Mutating an antibody against a bacterial GIY-YIG protein

The target is a bacterial GIY-YIG domain-containing protein: MYYFYILRCSDSSLYCGMTSNLEKRVGEHNSNSSKGAKYLRSKKPVVLVYSETFPDIKTAMNRELQIKRWTKDKKEALIKGDVELLKKL

The starting antibody Fv, with its heavy chain (HC) and light chain (LC) each numbered sequentially, is: VH: QVQLVQSGAEVKKPGASVKVSCKASGYEKTILALNWMRQAPGQGLEWMGWILMEFPYPTYADKFQGRVTFTLDTSISTAYMELSRLRSDDTAVYYCARSKAKNIGPGQYFEIWGQGTLVTVSS VL: DVVMTQSPLSLPVTLGQPASISCRSSQSLLFISGNELLHWYLQKPGQSPQLLIYLASNRASGVPDRFSGSGSGTDFTLKISRVEAEDVGVYYCMQSLQIPPTFGQGTKLEIK

Predicted structure:
């Protein structure tokens, strides 16, 4: 089971990622270890605000690549479930 | 399968606080978020918010912002809901519940519920 | 917030007869996944709510096949093909498209 996910950072920015284990990955990002994403080191704590599940790694990777390119406003609409706004953006 | 067992009924006076516990037990994989609902006598259901279990972070419904606090003790797999400055219209059965959805965000639906905790607020 | 409106609010039914409950949302519940994010619960007297139908039409585990859900967009229906005594209670629809998730007012099903 693979996951696409969105984190809210301490500066209110959004970070997209993909993993096989959400619990472990969010813990790594919030730890002082080097296992977390380098980009997030100055933005802790990070909070999981959105995820999607996939049976295979390719689909999860493709979703991450797709959504990573979205504007912040488009990602916020997805997180909130505002589909009408999402279609306009 | 996860079971959610809540603390017993409470009687409180206006102005007091109440803290309801919800303990997860059984052989189940990680619960992503624990949700809190309440139901006033003879009324419908109202969502109060959730707390993420992995890295505890609460989200509160606007109505309860500033009066409710969700906390978690991971060592005993127990979540807590504390409601302060109680009023008589806070009299309700309070529920914890787990979503069957494997994700966070849109599409939550609650398959596993605690048994409910009656909180009565009266002078 | 998304407003959920149920009808009827009181539903007396003769044992063995069909029952139907309507739920209308203030906006479409169709998510980009193609799923309708509308769910049905039953709260039997003195019990916690229990999930009946998720994603508009899927029966939860252990729910008899006399229960069915249908609908799309803003209009949804829960049907019971033959009402049994154990079906007594209050039925709620719930949307989970937008935060906060919101419930309908409830439909109290009683045996005449």
């Amino acid at each position: 089971m693979y996951y696409f996910y969105i984190l809210r950072c301490s500066d209110s920015s959004l970070y997209c990622g993909m993993t096989s284990n959400l619990e472990k990955r969010v813990g790594e990002h919030n730890s002082n270890s080097s296992k977390g994403a380098k980009y997030l080191r100055s933005k802790k704590p990070v909070v999981l605000v959105y995820s999607e599940t996939f049976p295979d790694i390719k689909t999860a990777m493709n979703r991450e690549l797709q959504i990573k390119r979205w504007t912040k406003d488009k990602k916020e609409a997805l997180i909130k479930g505002d589909v009408e706004l999402l279609k306009k953006l | 399968q996860v079971q959610l067992v809540q603390s017993g009924a409470e009687v409180k006076k206006p102005g007091a606080s109440v803290k309801v516990s919800c303990k997860a037990s059984g052989y189940e994989k990680t619960i992503l978020a624990l949700n809190w609902m309440r139901q006033a006598p003879g009324q419908g259901l109202e969502w109060m918010g959730w707390i993420l279990m992995e890295f505890p972070y609460p989200t509160y419904a606007d109505k309860f912002q500033g009066r409710v606090t969700f906390t978690l003790d991971t060592s005993i797999s127990t979540a807590y809901m504390e409601l302060s400055r109680l009023r008589s219209d806070d009299t309700a059965v309070y529920y914890c519940a787990r979503s069957k959805a494997k994700n966070i965000g849109p599409g939550q639906y609650f398959e596993i519920w605690g048994q409910g905790t009656l909180v009565t607020v009266s002078s | 917030d998304v407003v959920m409106t149920q009808s009827p609010l009181s539903l007396p039914v003769t044992l063995g007869q069909p029952a139907s409950i309507s739920c209308r949302s203030s906006q479409s519940l169709l998510f980009i996944s193609g799923n309708e994010l509308l769910h049905w619960y039953l709260q039997k007297p003195g019990q916690s709510p229990q999930l009946l139908i998720y994603l508009a039409s899927n029966r939860a585990s252990g729910v008899p096949d006399r229960f069915s859900g249908s609908g799309s967009g803003t209009d949804f229906t829960l049907k019971i093909s033959r009402v049994e005594a154990e079906d007594v209670g209050v039925y709620y629809c719930m949307q989970s498209l937008q935060i906060p998730p919101t419930f309908g007012q409830g439909t109290k099903l009683e045996i005449k």

Every structure and every change in binding here comes from computation, not measurement.

1. Is the mutant with HC K102→F and LC I99→Y predicted to strengthen or weaken binding? It is predicted to weaken it greatly, so the starting design remains our reference. HC K102 only grazes target M1, Y3, S51 and T53, and LC I99 brushes target I79 and K80. Two aromatic rings may be too bulky here, but the mutant cannot be placed reliably enough to tell.

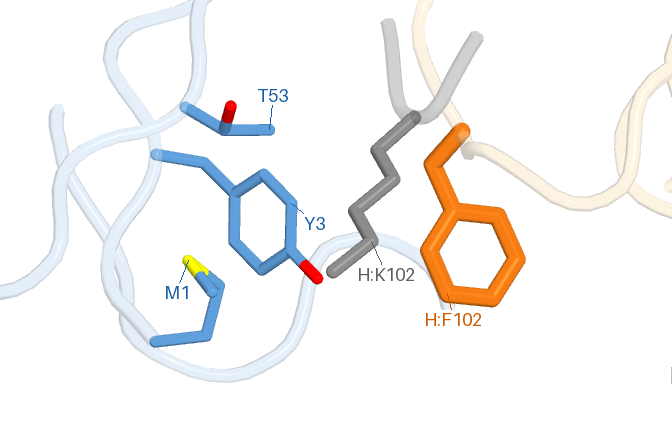
HC K102→F near target M1, Y3 and T53, with the old side chain gray, the new one orange and target residues blue. Only one of the repeated predictions is pictured each time, with dashes for its possible hydrogen bonds; the discussion ignores those that don't recur across predictions.

2. Is the mutant with HC E54→Q and HC I104→V the better binder? Yes, it is predicted to be better, and it becomes the reference. HC E54 holds a negative charge beside target E23, whereas neutral glutamine hydrogen-bonds to it, plausibly turning repulsion into attraction. HC V104 keeps the packing against target L48 and V49 and the backbone hydrogen bonds with S51, and adds Y50. Either mutation could contribute.

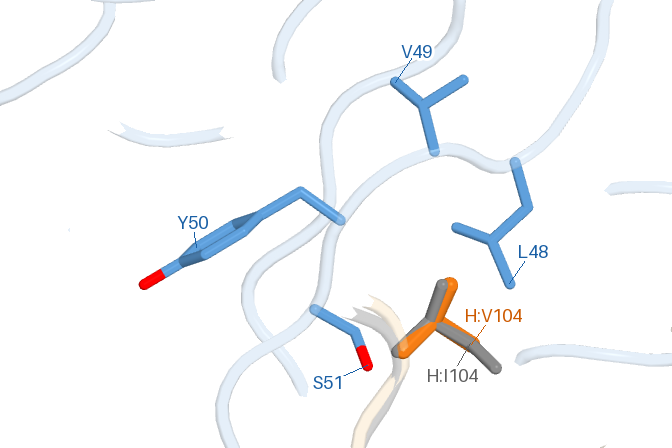
HC I104→V beside target L48, V49, Y50 and S51.

3. Do HC Y57→E and HC K102→D weaken the interaction? Yes, the predicted interaction is much weaker. HC position 57 loses its hold on target V47, and HC position 102 trades glancing contact with target S51 and T53 for L22. The antibody shifts, perhaps because glutamate is a poor substitute for a ring lying against valine.

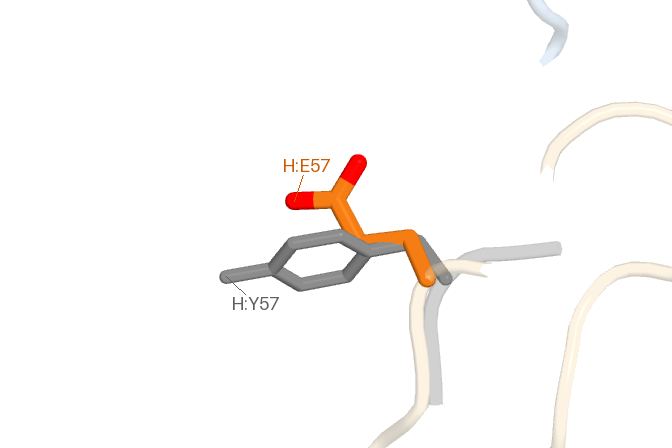
HC Y57→E, with the two binders overlaid.

4. Are HC A33→T and HC V104→I likely to hurt the interaction? No, they are predicted to help, and both enter the reference. Neither residue at HC position 33 touches the target steadily, and HC I104 meets the same partners as valine, target L48 through S51. Its extra carbon may fill the space better, but the contacts do not explain the gain.

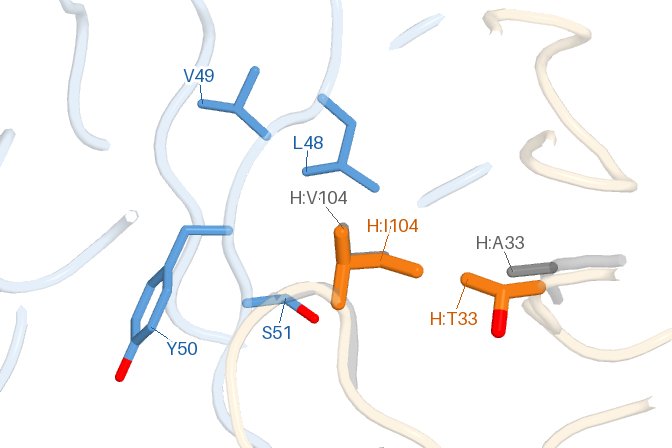
HC V104→I and HC A33→T, with target L48, V49, Y50 and S51.

5. What happens when the binder carries HC Y57→F and LC Q98→E? Predicted binding deteriorates sharply, and no dependable pose emerges. In the reference, HC Y57 rests on target V47, and LC Q98 on target G81 and D82. Glutamate could repel that aspartate, although losing the tyrosine hydroxyl may also matter.

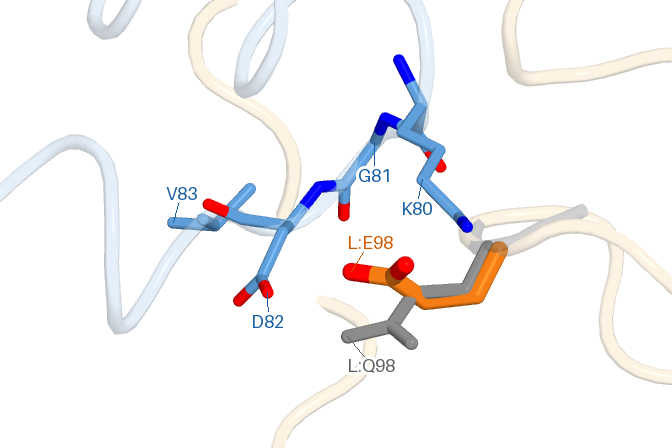
LC Q98→E overlaid on the reference pose, near target K80, G81, D82 and V83.

6. Are HC F55→I and LC Q98→E predicted to strengthen or weaken binding? They are predicted to weaken it considerably. As the antibody shifts, HC position 55 leaves target E23 and V26 for V47, and HC Y57 loses that valine. LC position 98 moves from target G81 and D82 to V83, consistent with two acids avoiding each other.

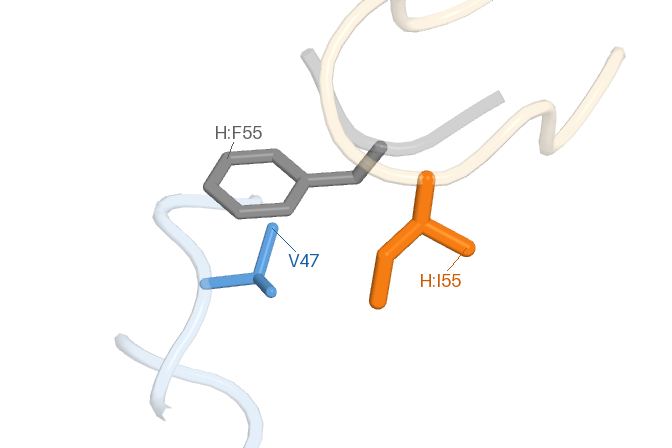
HC F55→I beside target V47, with the two binders overlaid.

7. Is the mutant with HC F55→N and LC I32→Y the better binder? Yes, it is predicted to be better, and it takes over as the reference. HC N55 gives up packing against target E23 and V26 for a hydrogen bond to the backbone of V46. LC Y32 settles against target L78 and L86, which isoleucine only skims. The polar bond, the ring's longer reach or both may be responsible.

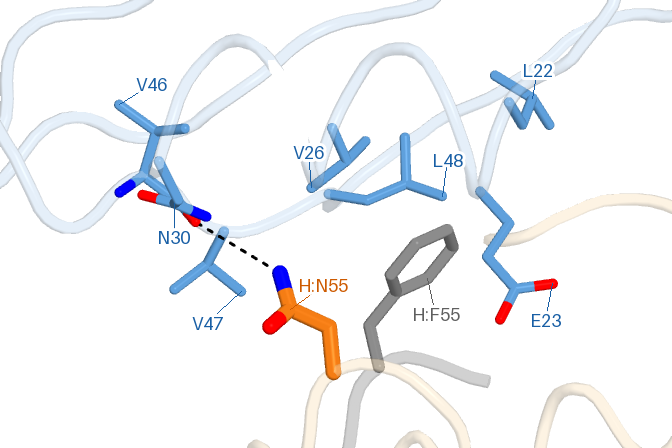
HC F55→N among target residues including E23, V26, N30 and V46.

8. Do LC Y32→F and LC Q98→R weaken the interaction? Yes, the prediction is far weaker, with no trustworthy pose. Phenylalanine keeps the ring that meets target L78 and L86 but drops the hydroxyl. Arginine might seem a natural partner for target D82, yet it may be too long for the spot glutamine occupies.

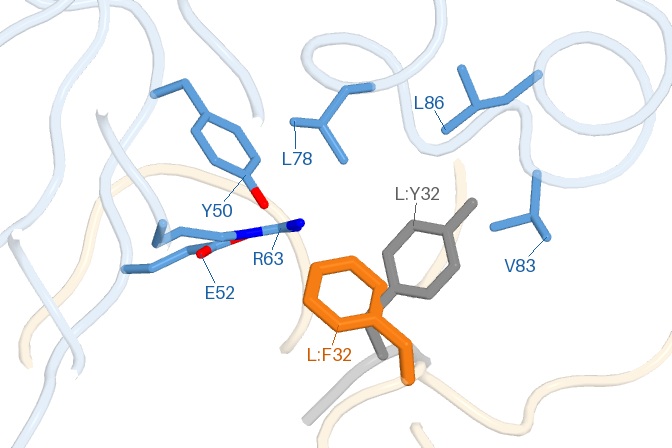
LC Y32→F overlaid on the reference pose, near target E52, R63, L78 and L86.

9. Are HC N55→E and LC Q98→K likely to hurt the interaction? Yes, they are predicted to hurt it badly, leaving the new contacts uncertain. Glutamate lacks the amide that probably donates asparagine's hydrogen bond to target V46. Lysine puts a charge beside target G81 and D82, where a neutral side chain may fit better.

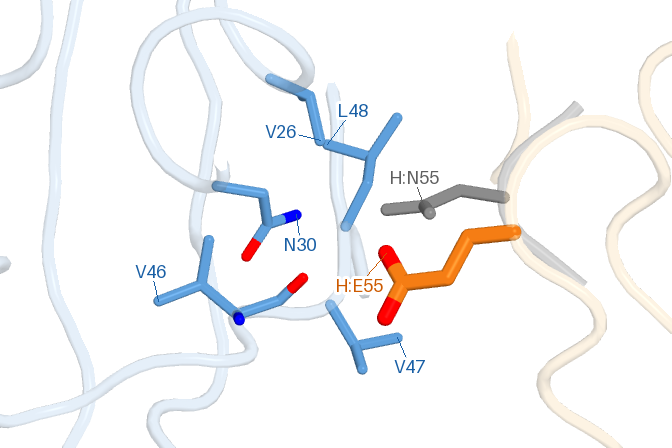
HC N55→E overlaid on the reference pose, near target V26, N30 and V46.

10. What happens when the binder carries HC N55→I and LC Q98→E? Computed binding falls steeply, and the complex has no convincing arrangement. Isoleucine's side chain cannot reproduce the hydrogen bond to target V46, and glutamate again risks repelling target D82.

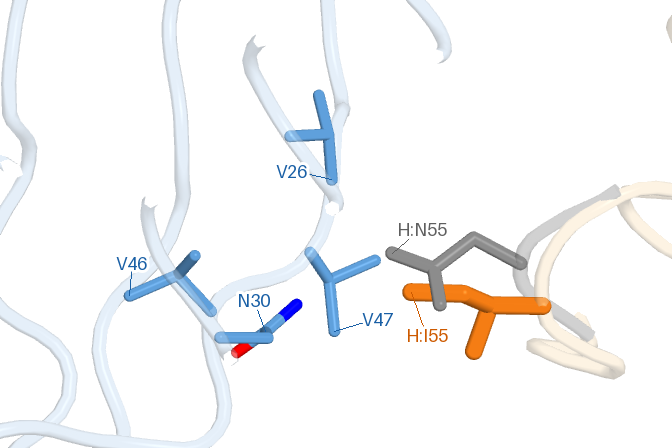
HC N55→I overlaid on the reference pose, near target V26, N30, V46 and V47.

11. Are HC N55→E and HC Y57→E predicted to strengthen or weaken binding? They are predicted to weaken it severely. The original residues grip neighboring target positions, V46 by a hydrogen bond and V47 by packing. The mutant's placement is unclear, but burying two charges against these valines would probably be costly.

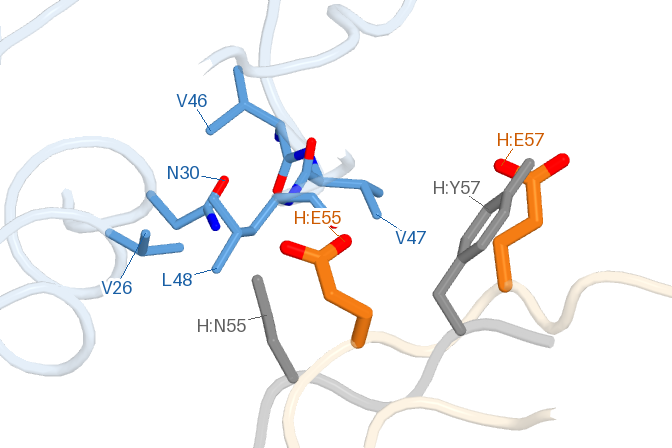
HC N55→E and HC Y57→E overlaid on the reference pose, near target N30, V46 and V47.

12. Is the mutant with HC I104→V and HC P106→T the better binder? No, it is predicted to be far worse, and its pose is unresolved. HC I104 lies along target L48 through S51, while HC P106 presses on target Y50 and G81. An earlier reference accommodates HC V104, so suspicion falls on losing proline, whose ring may brace the loop.

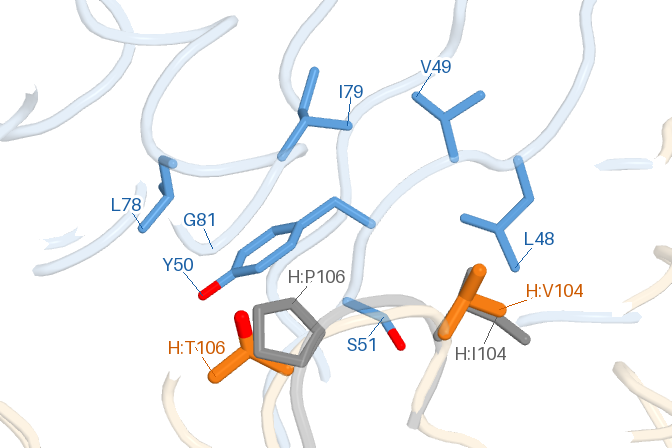
HC I104→V and HC P106→T, with target L48 through S51 and G81.

13. Do HC Y57→N and HC N103→Q weaken the interaction? Yes, modelled binding drops a long way, with no reliable geometry to inspect. Small, polar asparagine probably cannot cover target V47 as tyrosine does. HC N103 hardly reaches target S51, though lengthening it could disturb its own loop.

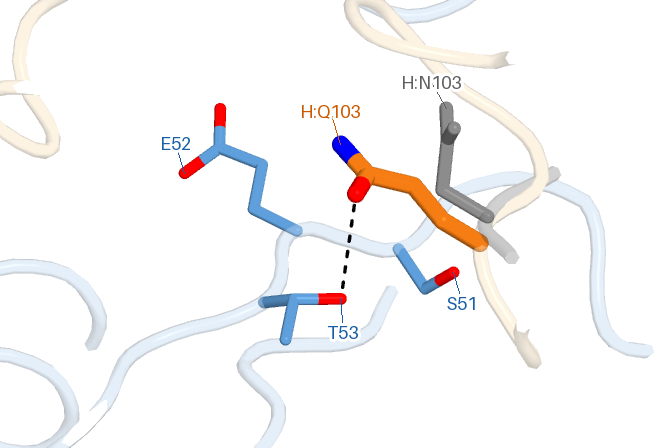
HC N103→Q beside target S51, E52 and T53.

14. Are HC N55→F and LC L97→F likely to hurt the interaction? Yes, a large loss is predicted, and the antibody finds no clear position. HC F55 forfeits the side-chain hydrogen bond to target V46, but earlier references tolerate it. That suggests trouble at LC position 97, where a ring may crowd leucine's partner, target V83.

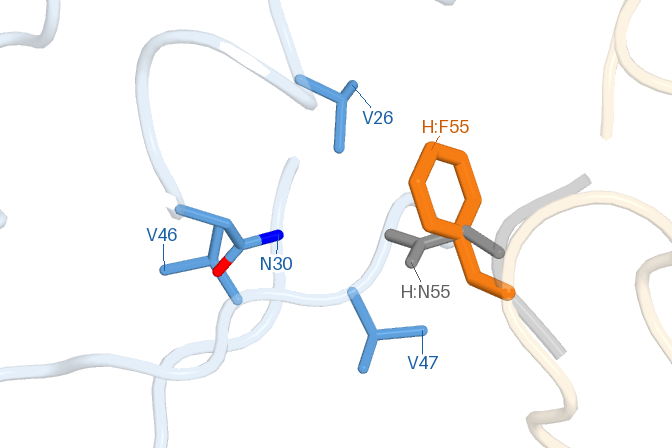
HC N55→F beside target V26, N30, V46 and V47.

15. What happens when the binder carries HC Y57→I and LC Y32→V? Predicted binding deteriorates greatly. HC I57 still meets target V47, but LC V32 only brushes target L78 and L86, suggesting it is too short. Elsewhere, LC L97 loses target V83, and LC I99 loses its backbone hydrogen bond with target K80.

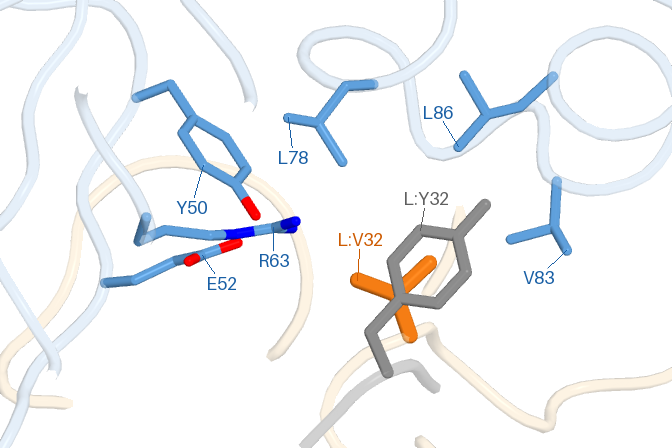
LC Y32→V among target Y50, E52, R63, L78, V83 and L86.

16. Are LC Q27→N and LC L97→T predicted to strengthen or weaken binding? They are predicted to weaken it drastically. LC Q27 leans on target E84 and LC L97 on target V83, while neither replacement holds a steady contact. Both are shorter, and the lost reach may explain why the antibody shifts.

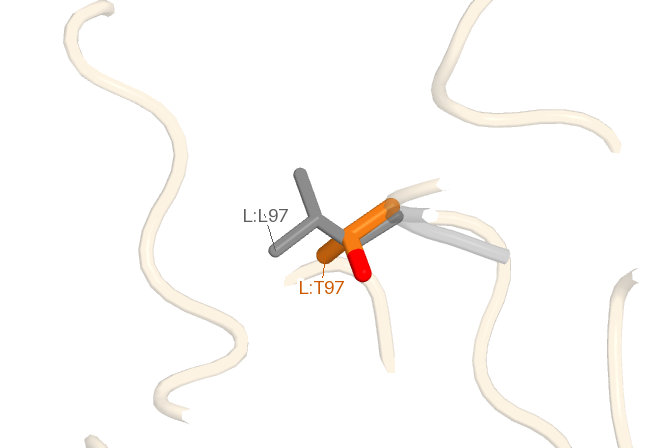
LC L97→T, with the two binders overlaid.

17. Is the mutant with HC N103→E and HC I104→T the better binder? No, it is predicted to be much worse, without a credible pose. Threonine brings a hydroxyl where isoleucine covers target L48, V49 and Y50, probably a poor match for that hydrophobic surface. Glutamate adds a charge near target S51 and may share the blame.

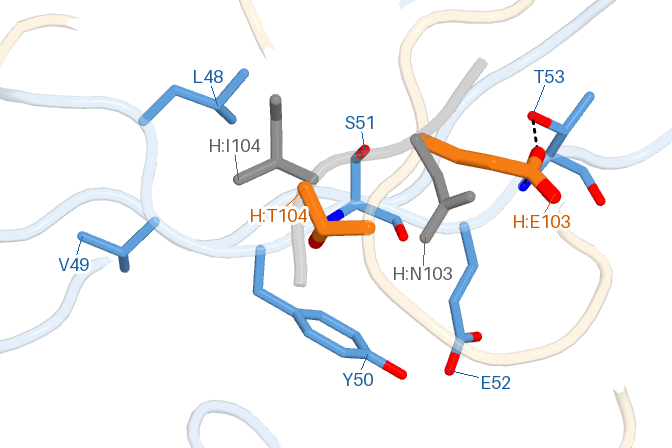
HC I104→T and HC N103→E beside target L48 through T53.

The best design overall is mutant 7, which differs from the start by HC A33→T, HC E54→Q, HC F55→N and LC I32→Y. It is predicted to bind far better than the start, with moderate confidence in the modelled interface.

Its sequence is: VH: QVQLVQSGAEVKKPGASVKVSCKASGYEKTILTLNWMRQAPGQGLEWMGWILMQNPYPTYADKFQGRVTFTLDTSISTAYMELSRLRSDDTAVYYCARSKAKNIGPGQYFEIWGQGTLVTVSS VL: DVVMTQSPLSLPVTLGQPASISCRSSQSLLFYSGNELLHWYLQKPGQSPQLLIYLASNRASGVPDRFSGSGSGTDFTLKISRVEAEDVGVYYCMQSLQIPPTFGQGTKLEIK

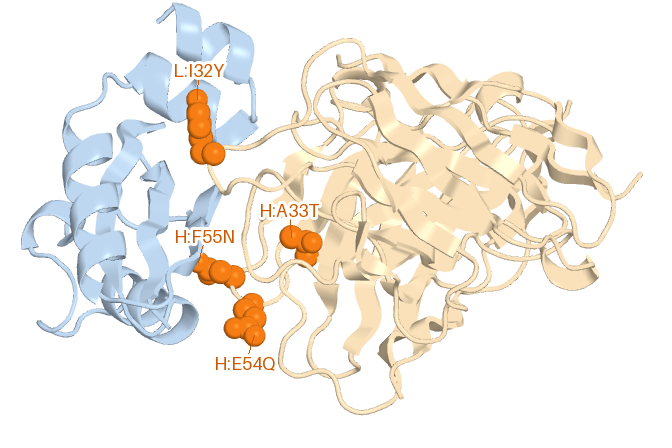
The final complex, with the target pale blue, the binder pale orange and side chains that differ from the start as orange spheres.

What does this target want from a binder? Along its strand from V47 to S51, the predictions favor hydrophobic packing and backbone pairing: tyrosine at HC 57, isoleucine at HC 104 (valine is tolerated) and proline at HC 106. Nearby they favor neutral amides, with HC Q54 beside target E23 and HC N55 bonding to the backbone of target V46.

Across target L78 to L86, the predictions favor aromatic rings at LC 31 and 32, leucine at LC 97 and glutamines at LC 27 and 98, with the LC I99 backbone bonding to target K80. They argue against either charge at LC 98, acids at HC 54, 55 and 57, replacing HC Y57, and small or polar substitutes at the hydrophobic contacts. Because every mutant carries two mutations, each single-position preference remains an inference.